Biochemist: Which surface does this minibinder cover? Its target is a DUF1905 domain-containing protein from Flavobacteriaceae.

Target sequence: MKELKTAPFTVTLIDTYNIYIPYNIFRPFADQKMGRVQVEITHENYHLKFYAAVKRDKGSGDFKMMFSKQKQKELQINLGDSFTMQLFEDTSKYGVDVPEELEEVFLTDFEAFTIFETLTKGKQRSIIYGVKRFKTSQQKIDKALILCENLKRRNFDPMKIFKLE

Starting binder: QTEEEIYDKAWKIILKGAVAIARGYTVELKGNTVYLKDKEGKTEELARLTKDEAKLFKEEFFERFSEDELMELGQIMEDLYQ

In silico complex, binder last:
């Protein structure tokens, strides 16, 4: 079964922080309840790939996704510019790369991993982001171990999950 | 000030900043003080950080995390406390 993707299409940046995707272009993803996609943008000689959440926009009836100023600078896109976009099915398990250290800790603590797997994908990503913030492997391992203990205690609060009280 | 205390304080302020971004504020770091700026340009102080905390906040909030990741974190935090 082939993974879902769009043909390349043209978008104009009309909002300082959102890209609006025509309803009919995103509908195949929405019909399969896919709220995240992999995005490719090409503008002139600039190219970028990233994952993004896509939500229905109440006002327009189209879909929208966040488009950060950082990405706009990388692509040299300003308000009013047009660029080429293509969407692909997100085949990643969580929509973000998992640190090797977190994967290793989950291999040693199956109970914690099982609880982690019950969380919403958004909560899973927030936890992964919280581990990724640490620079060294030892820091990541130490925080992943604390995370596992908190998961087993049913503490899922992002402010508290990386420390034991 | 321990390394753990620096990481914990920066994380708390990063999450608060993420909530602010999700609510439409701009987050600024001027010196060691984090400010929120609304659409009208009015500013308010979010937190005063030590030098080490501010260095870590700048590195993570403005360089390591994408704006999209911060927005998502902010939305998750709002959903958790609603």
């Amino acid at each position: 079964m082939k993974e879902l993707k769009t043909a390349p299409f043209t978008v104009t940046l009309i909002d300082t922080y959102n890209i609006y995707i025509p309803y009919n272009i995103f509908r195949p993803f929405a019909d399969q309840k896919m709220g995240r996609v992999q995005v490719e943008i090409t503008h002139e000689n600039y190219h970028l790939k990233f994952y993004a959440a896509v939500k229905r926009d109440k006002g327009s009836g189209d879909f929208k996704m966040m488009f950060s100023k950082q990405k706009q600078k990388e692509l040299q896109i300003n308000l009013g510019d047009s660029f080429t976009m293509q969407l692909f099915e997100d085949t990643s398990k969580y929509g973000v790369d998992v640190p090797e250290e977190l994967e290793e800790v989950f291999l040693t603590d199956f109970e914690a991993f099982t609880i982690f797997e019950t969380l919403t994908k958004g909560k899973q990503r927030s936890i992964i982001y919280g581990v990724k913030r640490f620079k060294t492997s030892q820091q990541k391992i130490d925080k992943a171990l604390i995370l596992c203990e908190n998961l087993k205690r049913r503490n899922f609060d992002p402010m508290k999950i990386f420390k034991l009280e | 000030q321990t390394e753990e205390e620096i990481y914990d304080k920066a994380w708390k302020i990063i999450l608060k900043g993420a909530v602010a971004i999700a609510r439409g504020y701009t987050v600024e770091l001027k010196g060691n003080t984090v400010y929120l700026k609304d659409k009208e340009g009015k500013t308010e102080e979010l937190a005063r950080l030590t030098k080490d905390e501010a260095k870590l906040f700048k590195e993570e909030f403005f360089e390591r995390f994408s704006e999209d990741e911060l927005m998502e974190l902010g939305q998750i935090m709002e959903d958790l406390y609603q």

Structural biologist: Mostly a helical stretch of the target from G122 to R133, with nearby loops and patches around M66 and M159. The surface mixes lysines and arginines with exposed aromatic and aliphatic groups. All structures and binding effects here are computed, not measured.

Biochemist: Each trial is compared with the parent, the best design so far. What happens with F to Y at binder position 65 plus M to W at position 71?

Structural biologist: The pair is expected to reduce affinity greatly. In the parent, loop residue F65 rests against target Y129 and R133, while M71 in helix 3 meets target M66. The variant cannot be placed reliably. Larger side chains may crowd these sites, but neither mutation can be blamed alone.

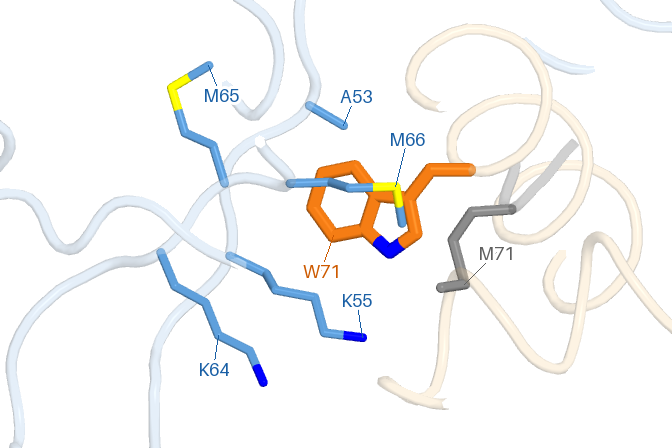
M to W at position 71 near target K55 and M66, with the old side chain gray, the new one orange and target residues blue. In every panel, a dashed line is a polar contact in that particular model; some don't hold up in repeat predictions, and the text doesn't count them.

Biochemist: And D to Y at position 68?

Structural biologist: That is also expected to reduce affinity sharply. Binder D68, in helix 3, touches target M66 and forms a salt bridge with target K71. No dependable bound structure emerges, so lost charge and added bulk are only plausible causes.

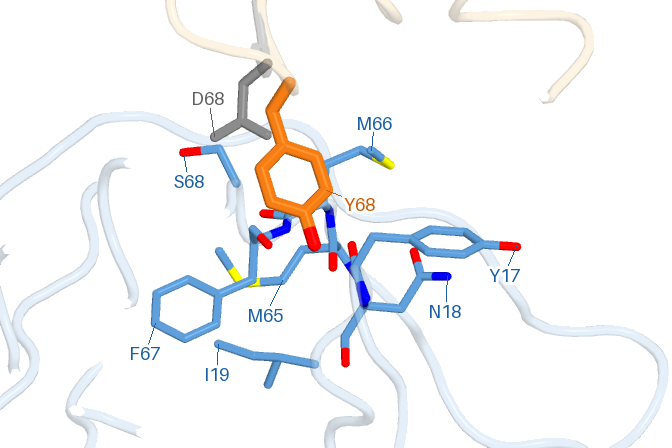
D to Y at position 68, overlaid on the parent's pose near target Y17, M66 and S68.

Biochemist: What about E to R at position 59, in helix 2?

Structural biologist: The reversal is expected to reduce affinity. The glutamate pairs with target K135, which arginine would probably repel, although the variant's placement is uncertain.

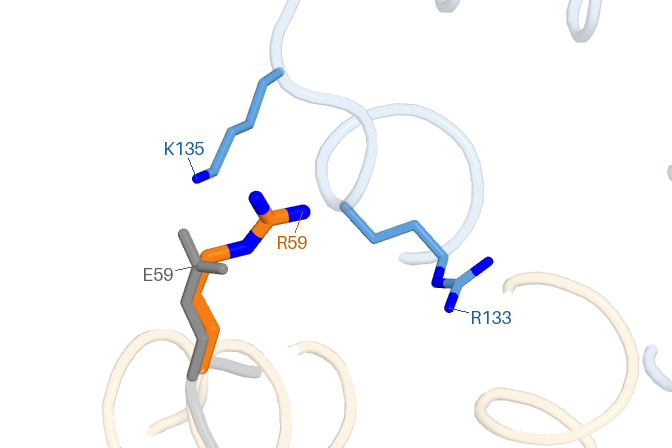
E to R at position 59, overlaid on the parent's pose beside target R133 and K135.

Biochemist: Next door, how does E to I at position 60 fare?

Structural biologist: It is expected to enhance affinity greatly, and becomes the parent. Glutamate both lies against target R133 and forms a salt bridge with it; isoleucine keeps only the packing. A nonpolar neighbour may suit the arginine's hydrocarbon stem, at less cost in shedding water. Elsewhere, contacts shift: binder F65 reaches target K132, for example, while binder Y7 and W11 each lose a hydrogen bond.

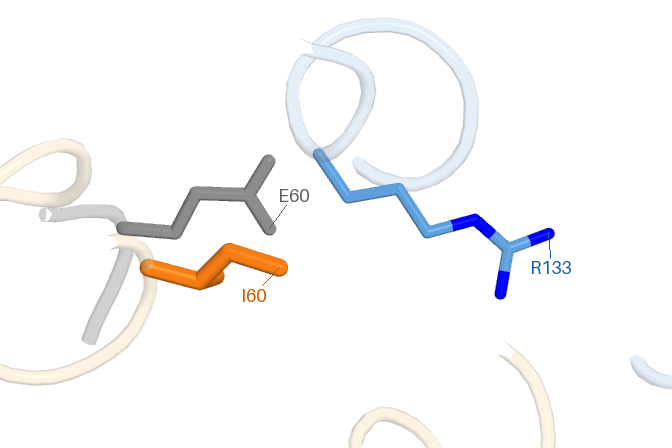
E to I at position 60, beside target R133.

Biochemist: What does Y to F at position 7 do?

Structural biologist: Predicted affinity stays about the same, so the parent stands. Either ring in helix 1 contacts target F134. Phenylalanine also reaches target R133, but binder I60 loses its contact there, perhaps an even trade.

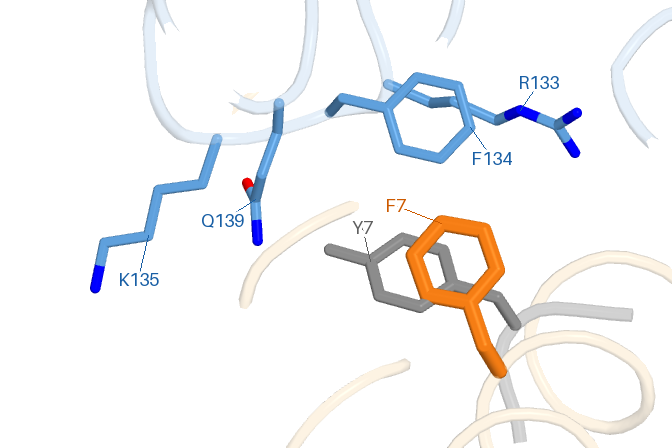
Y to F at position 7, near target R133, F134 and Q139.

Biochemist: And E to L at position 67, in helix 3?

Structural biologist: Leucine is expected to reduce affinity. The parent's glutamate hydrogen-bonds to target Y17, whereas the variant has a backbone hydrogen bond to target Q70. That apparently does not make up for the polar side chain.

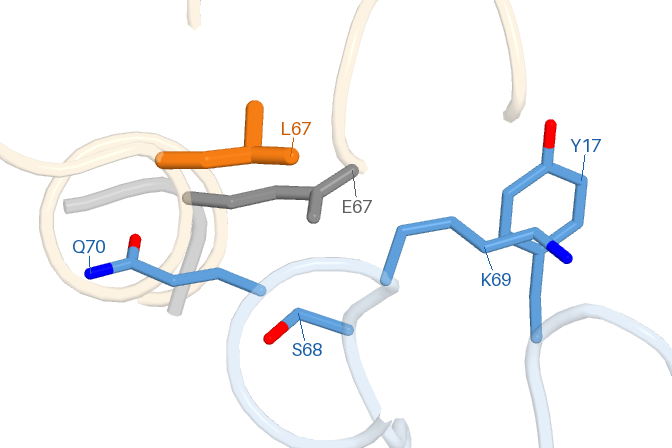
E to L at position 67, near target Y17 and Q70.

Biochemist: How about I to L at position 60?

Structural biologist: Affinity is expected to hold steady, and isoleucine stays. Both isomers lie against target R133, suggesting that nonpolar character matters more than branching. Binder E59 regains its salt bridge to target K135 without evident benefit.

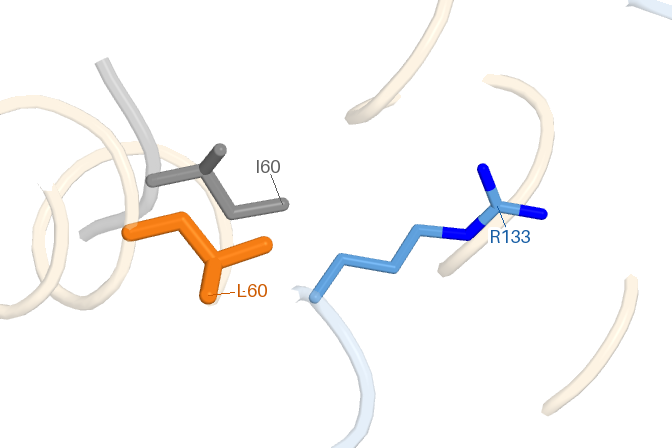
I to L at position 60, beside target R133.

Biochemist: What follows from Q to I at position 75?

Structural biologist: Little change in predicted affinity, so the parent is retained. Glutamine in helix 3 touches target K55 and M66, while isoleucine finds no lasting partner. Those contacts seem dispensable.

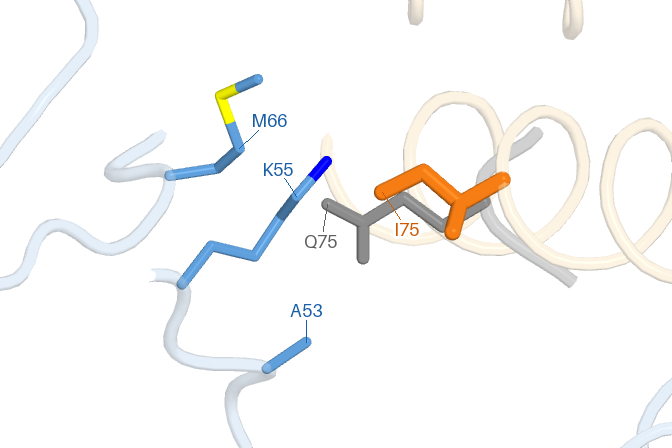
Q to I at position 75, near target K55 and M66.

Biochemist: And E to W at position 67?

Structural biologist: This mutation is expected to reduce affinity. Tryptophan settles against target M66 and S68, but the hydrogen bond to target Y17 disappears. Together with the leucine trial, this suggests that the site prefers a polar or acidic group to hydrophobic bulk.

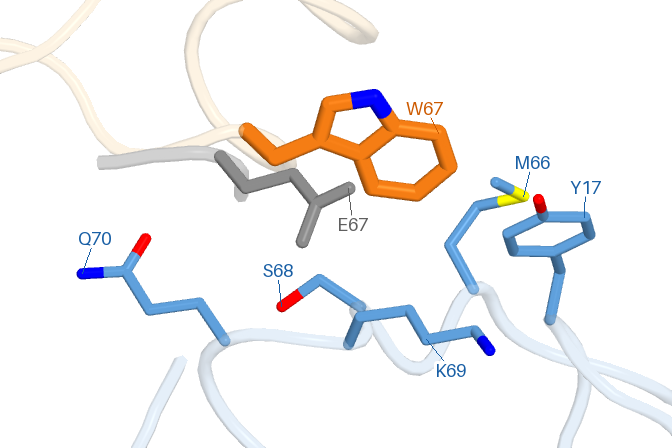
E to W at position 67, near target Y17, M66 and S68.

Biochemist: What about I to V at position 14 together with R to K at position 64?

Structural biologist: The combination is expected to enhance affinity, and both mutations carry forward. Position 14, in helix 1, has no persistent target contact either way. In helix 2, arginine lay against target R133 and K135 and hydrogen-bonded to the R133 backbone. Lysine lies along target K132 and R133, near the like charge of K140. Meanwhile, binder Y7 gains hydrogen bonds to target Q139 and the K135 backbone, and binder E59 pairs with target K135. These shifts may help, but neither mutation is isolated.

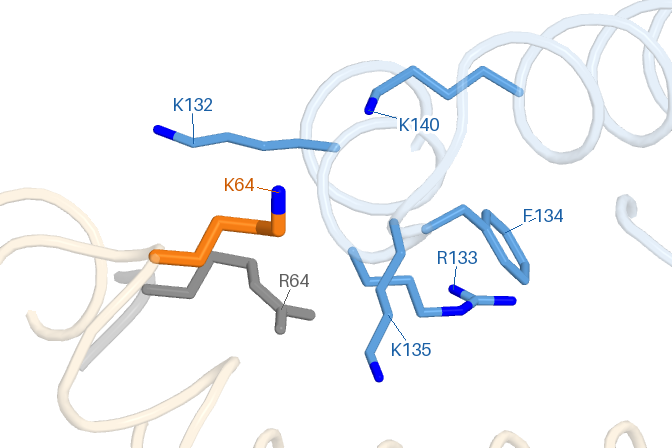
R to K at position 64, near target K132, R133, K135 and K140.

Biochemist: How does E to D at position 69 compare?

Structural biologist: It is expected to leave affinity essentially unchanged, and is not kept. Glutamate in helix 3 touches target Y129 and pairs with target K132. Aspartate keeps the ring contact and swaps the salt bridge for a hydrogen bond to Y129, which may compensate.

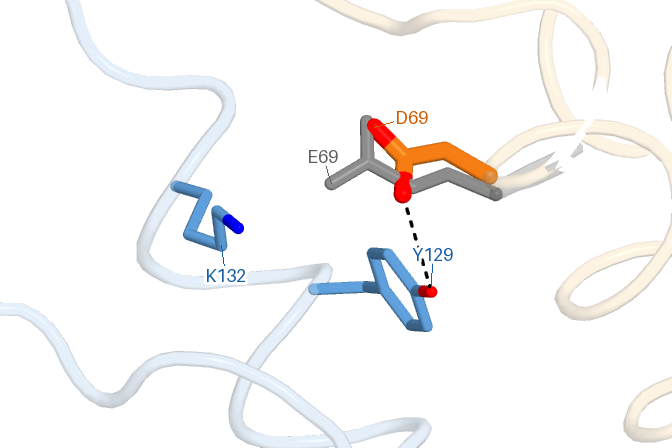
E to D at position 69, near target Y129 and K132.

Biochemist: And E to D at position 72?

Structural biologist: Here shortening is expected to enhance affinity, giving a new parent. Glutamate, also in helix 3, forms salt bridges with target R36 and R125. Aspartate gives up R36 but nestles against R125, keeping that bridge along with the packing and hydrogen bond to target Y129. A snug local fit may outweigh a longer reach.

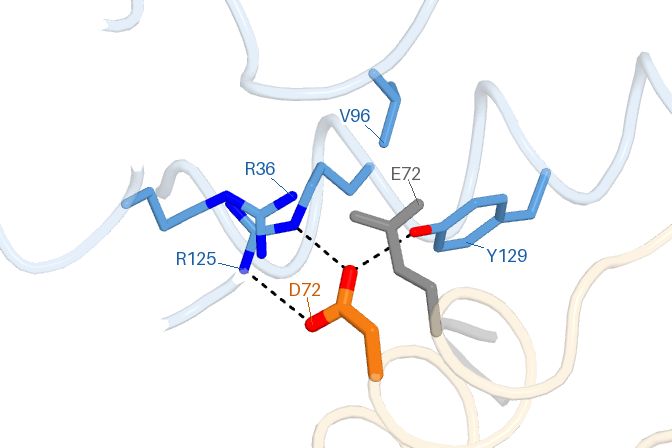
E to D at position 72, near target R36, R125 and Y129.

Biochemist: What happens with I to D at position 76, a turn further along?

Structural biologist: It is expected to reduce affinity. Isoleucine covers target G122. Aspartate instead pairs with target R125, while binder D72 loses that same bridge. The design seems to sacrifice a nonpolar contact merely to relocate a charge pair.

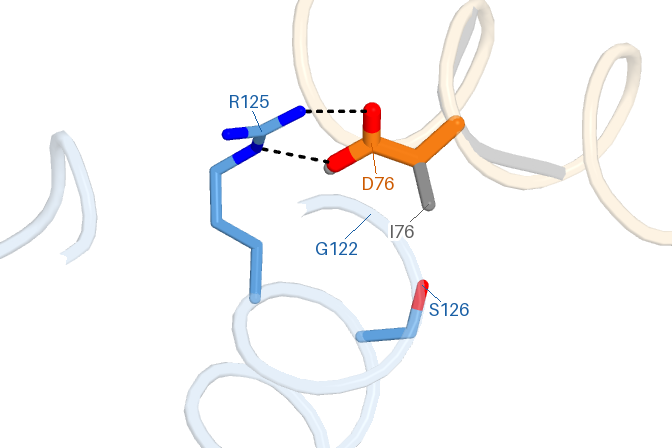
I to D at position 76 near target G122, R125 and S126, with the parent overlaid on the variant's pose.

Biochemist: And E to G at position 4?

Structural biologist: No appreciable change in affinity is predicted, and the parent remains. Glycine loses the salt bridge from helix 1 to target K163, so that pairing probably contributes little.

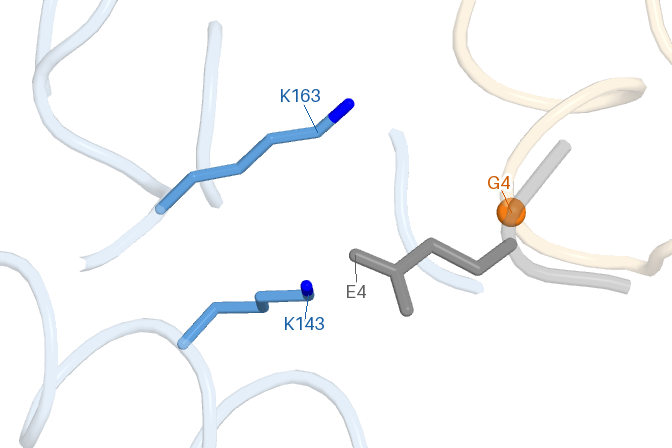
E to G at position 4, near target K143 and K163.

Biochemist: What about D to Y at position 72 with Y to L at position 81?

Structural biologist: Together they are expected to reduce affinity severely. Binder D72 engages target R125 and Y129, while binder Y81, ending helix 3, contacts target D157 and M159, hydrogen-bonding to the former and to the latter's backbone. The variant has no trustworthy pose. Losing the charge, the hydrogen bonds or both could be responsible.

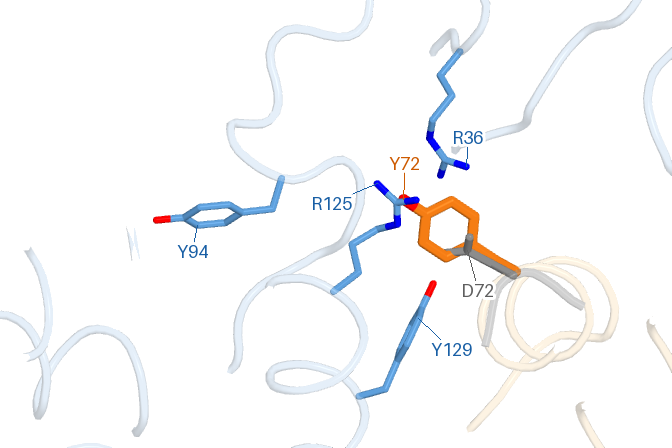
D to Y at position 72, overlaid on the parent's pose near target R36, R125 and Y129.

Biochemist: How does I to H at position 76 fare?

Structural biologist: Histidine is expected to reduce affinity greatly. It still touches target G122 and adds K123 and S126, while binder Y81 stops packing against target D157. The contacts alone do not explain so large a drop. Like aspartate, a polar ring may be a poor cover for the backbone surface at this glycine.

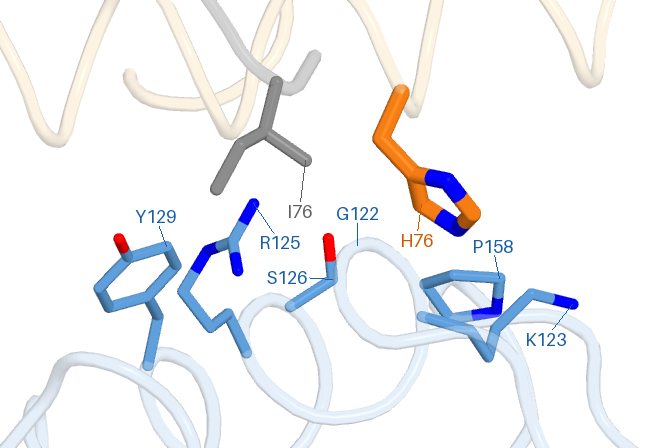
I to H at position 76, near target G122, K123 and S126.

Biochemist: Which design ranks highest overall?

Structural biologist: The one carrying I to V at position 14, E to I at position 60, R to K at position 64 and E to D at position 72. Together these are expected to enhance affinity greatly over the start, and the interface is predicted with confidence.

Final binder: QTEEEIYDKAWKIVLKGAVAIARGYTVELKGNTVYLKDKEGKTEELARLTKDEAKLFKEIFFEKFSEDELMDLGQIMEDLYQ

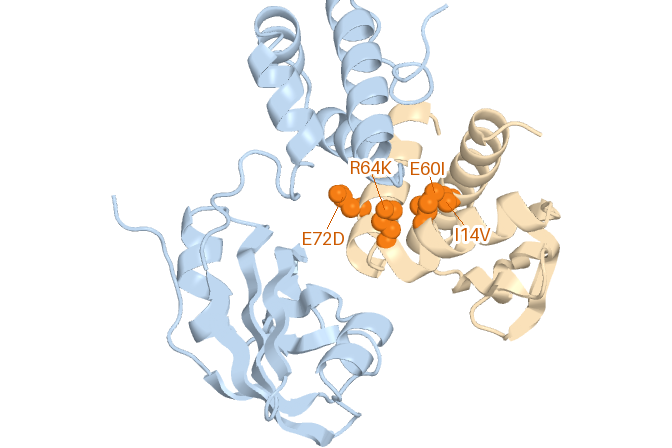
The final complex, with the target pale blue, the binder pale orange and side chains that differ from the start as orange spheres.

Biochemist: So what does this target want from a binder?

Structural biologist: The predictions favor isoleucine or leucine at position 60 against target R133, a short acid at 72 beside target R125 and Y129, and nonpolar isoleucine at 76 over target G122. They also favor acids at 59, 67 and 68, and lysine at 64 jointly with valine at 14.

Binder aromatics line the modelled interface: Y7 on target F134, W11 and F65 around target Y129, and Y81 at target D157 and M159. Positions 4, 7, 69 and 75 tolerate the mutations tried.

The predictions argue against arginine at 59, hydrophobic replacements at 67, tyrosine at 68 and polar residues at 76, as well as the paired mutations at 65 and 71 or at 72 and 81. Although this surface is rich in positive charge, they favor acids only at particular sites, with nonpolar packing between them.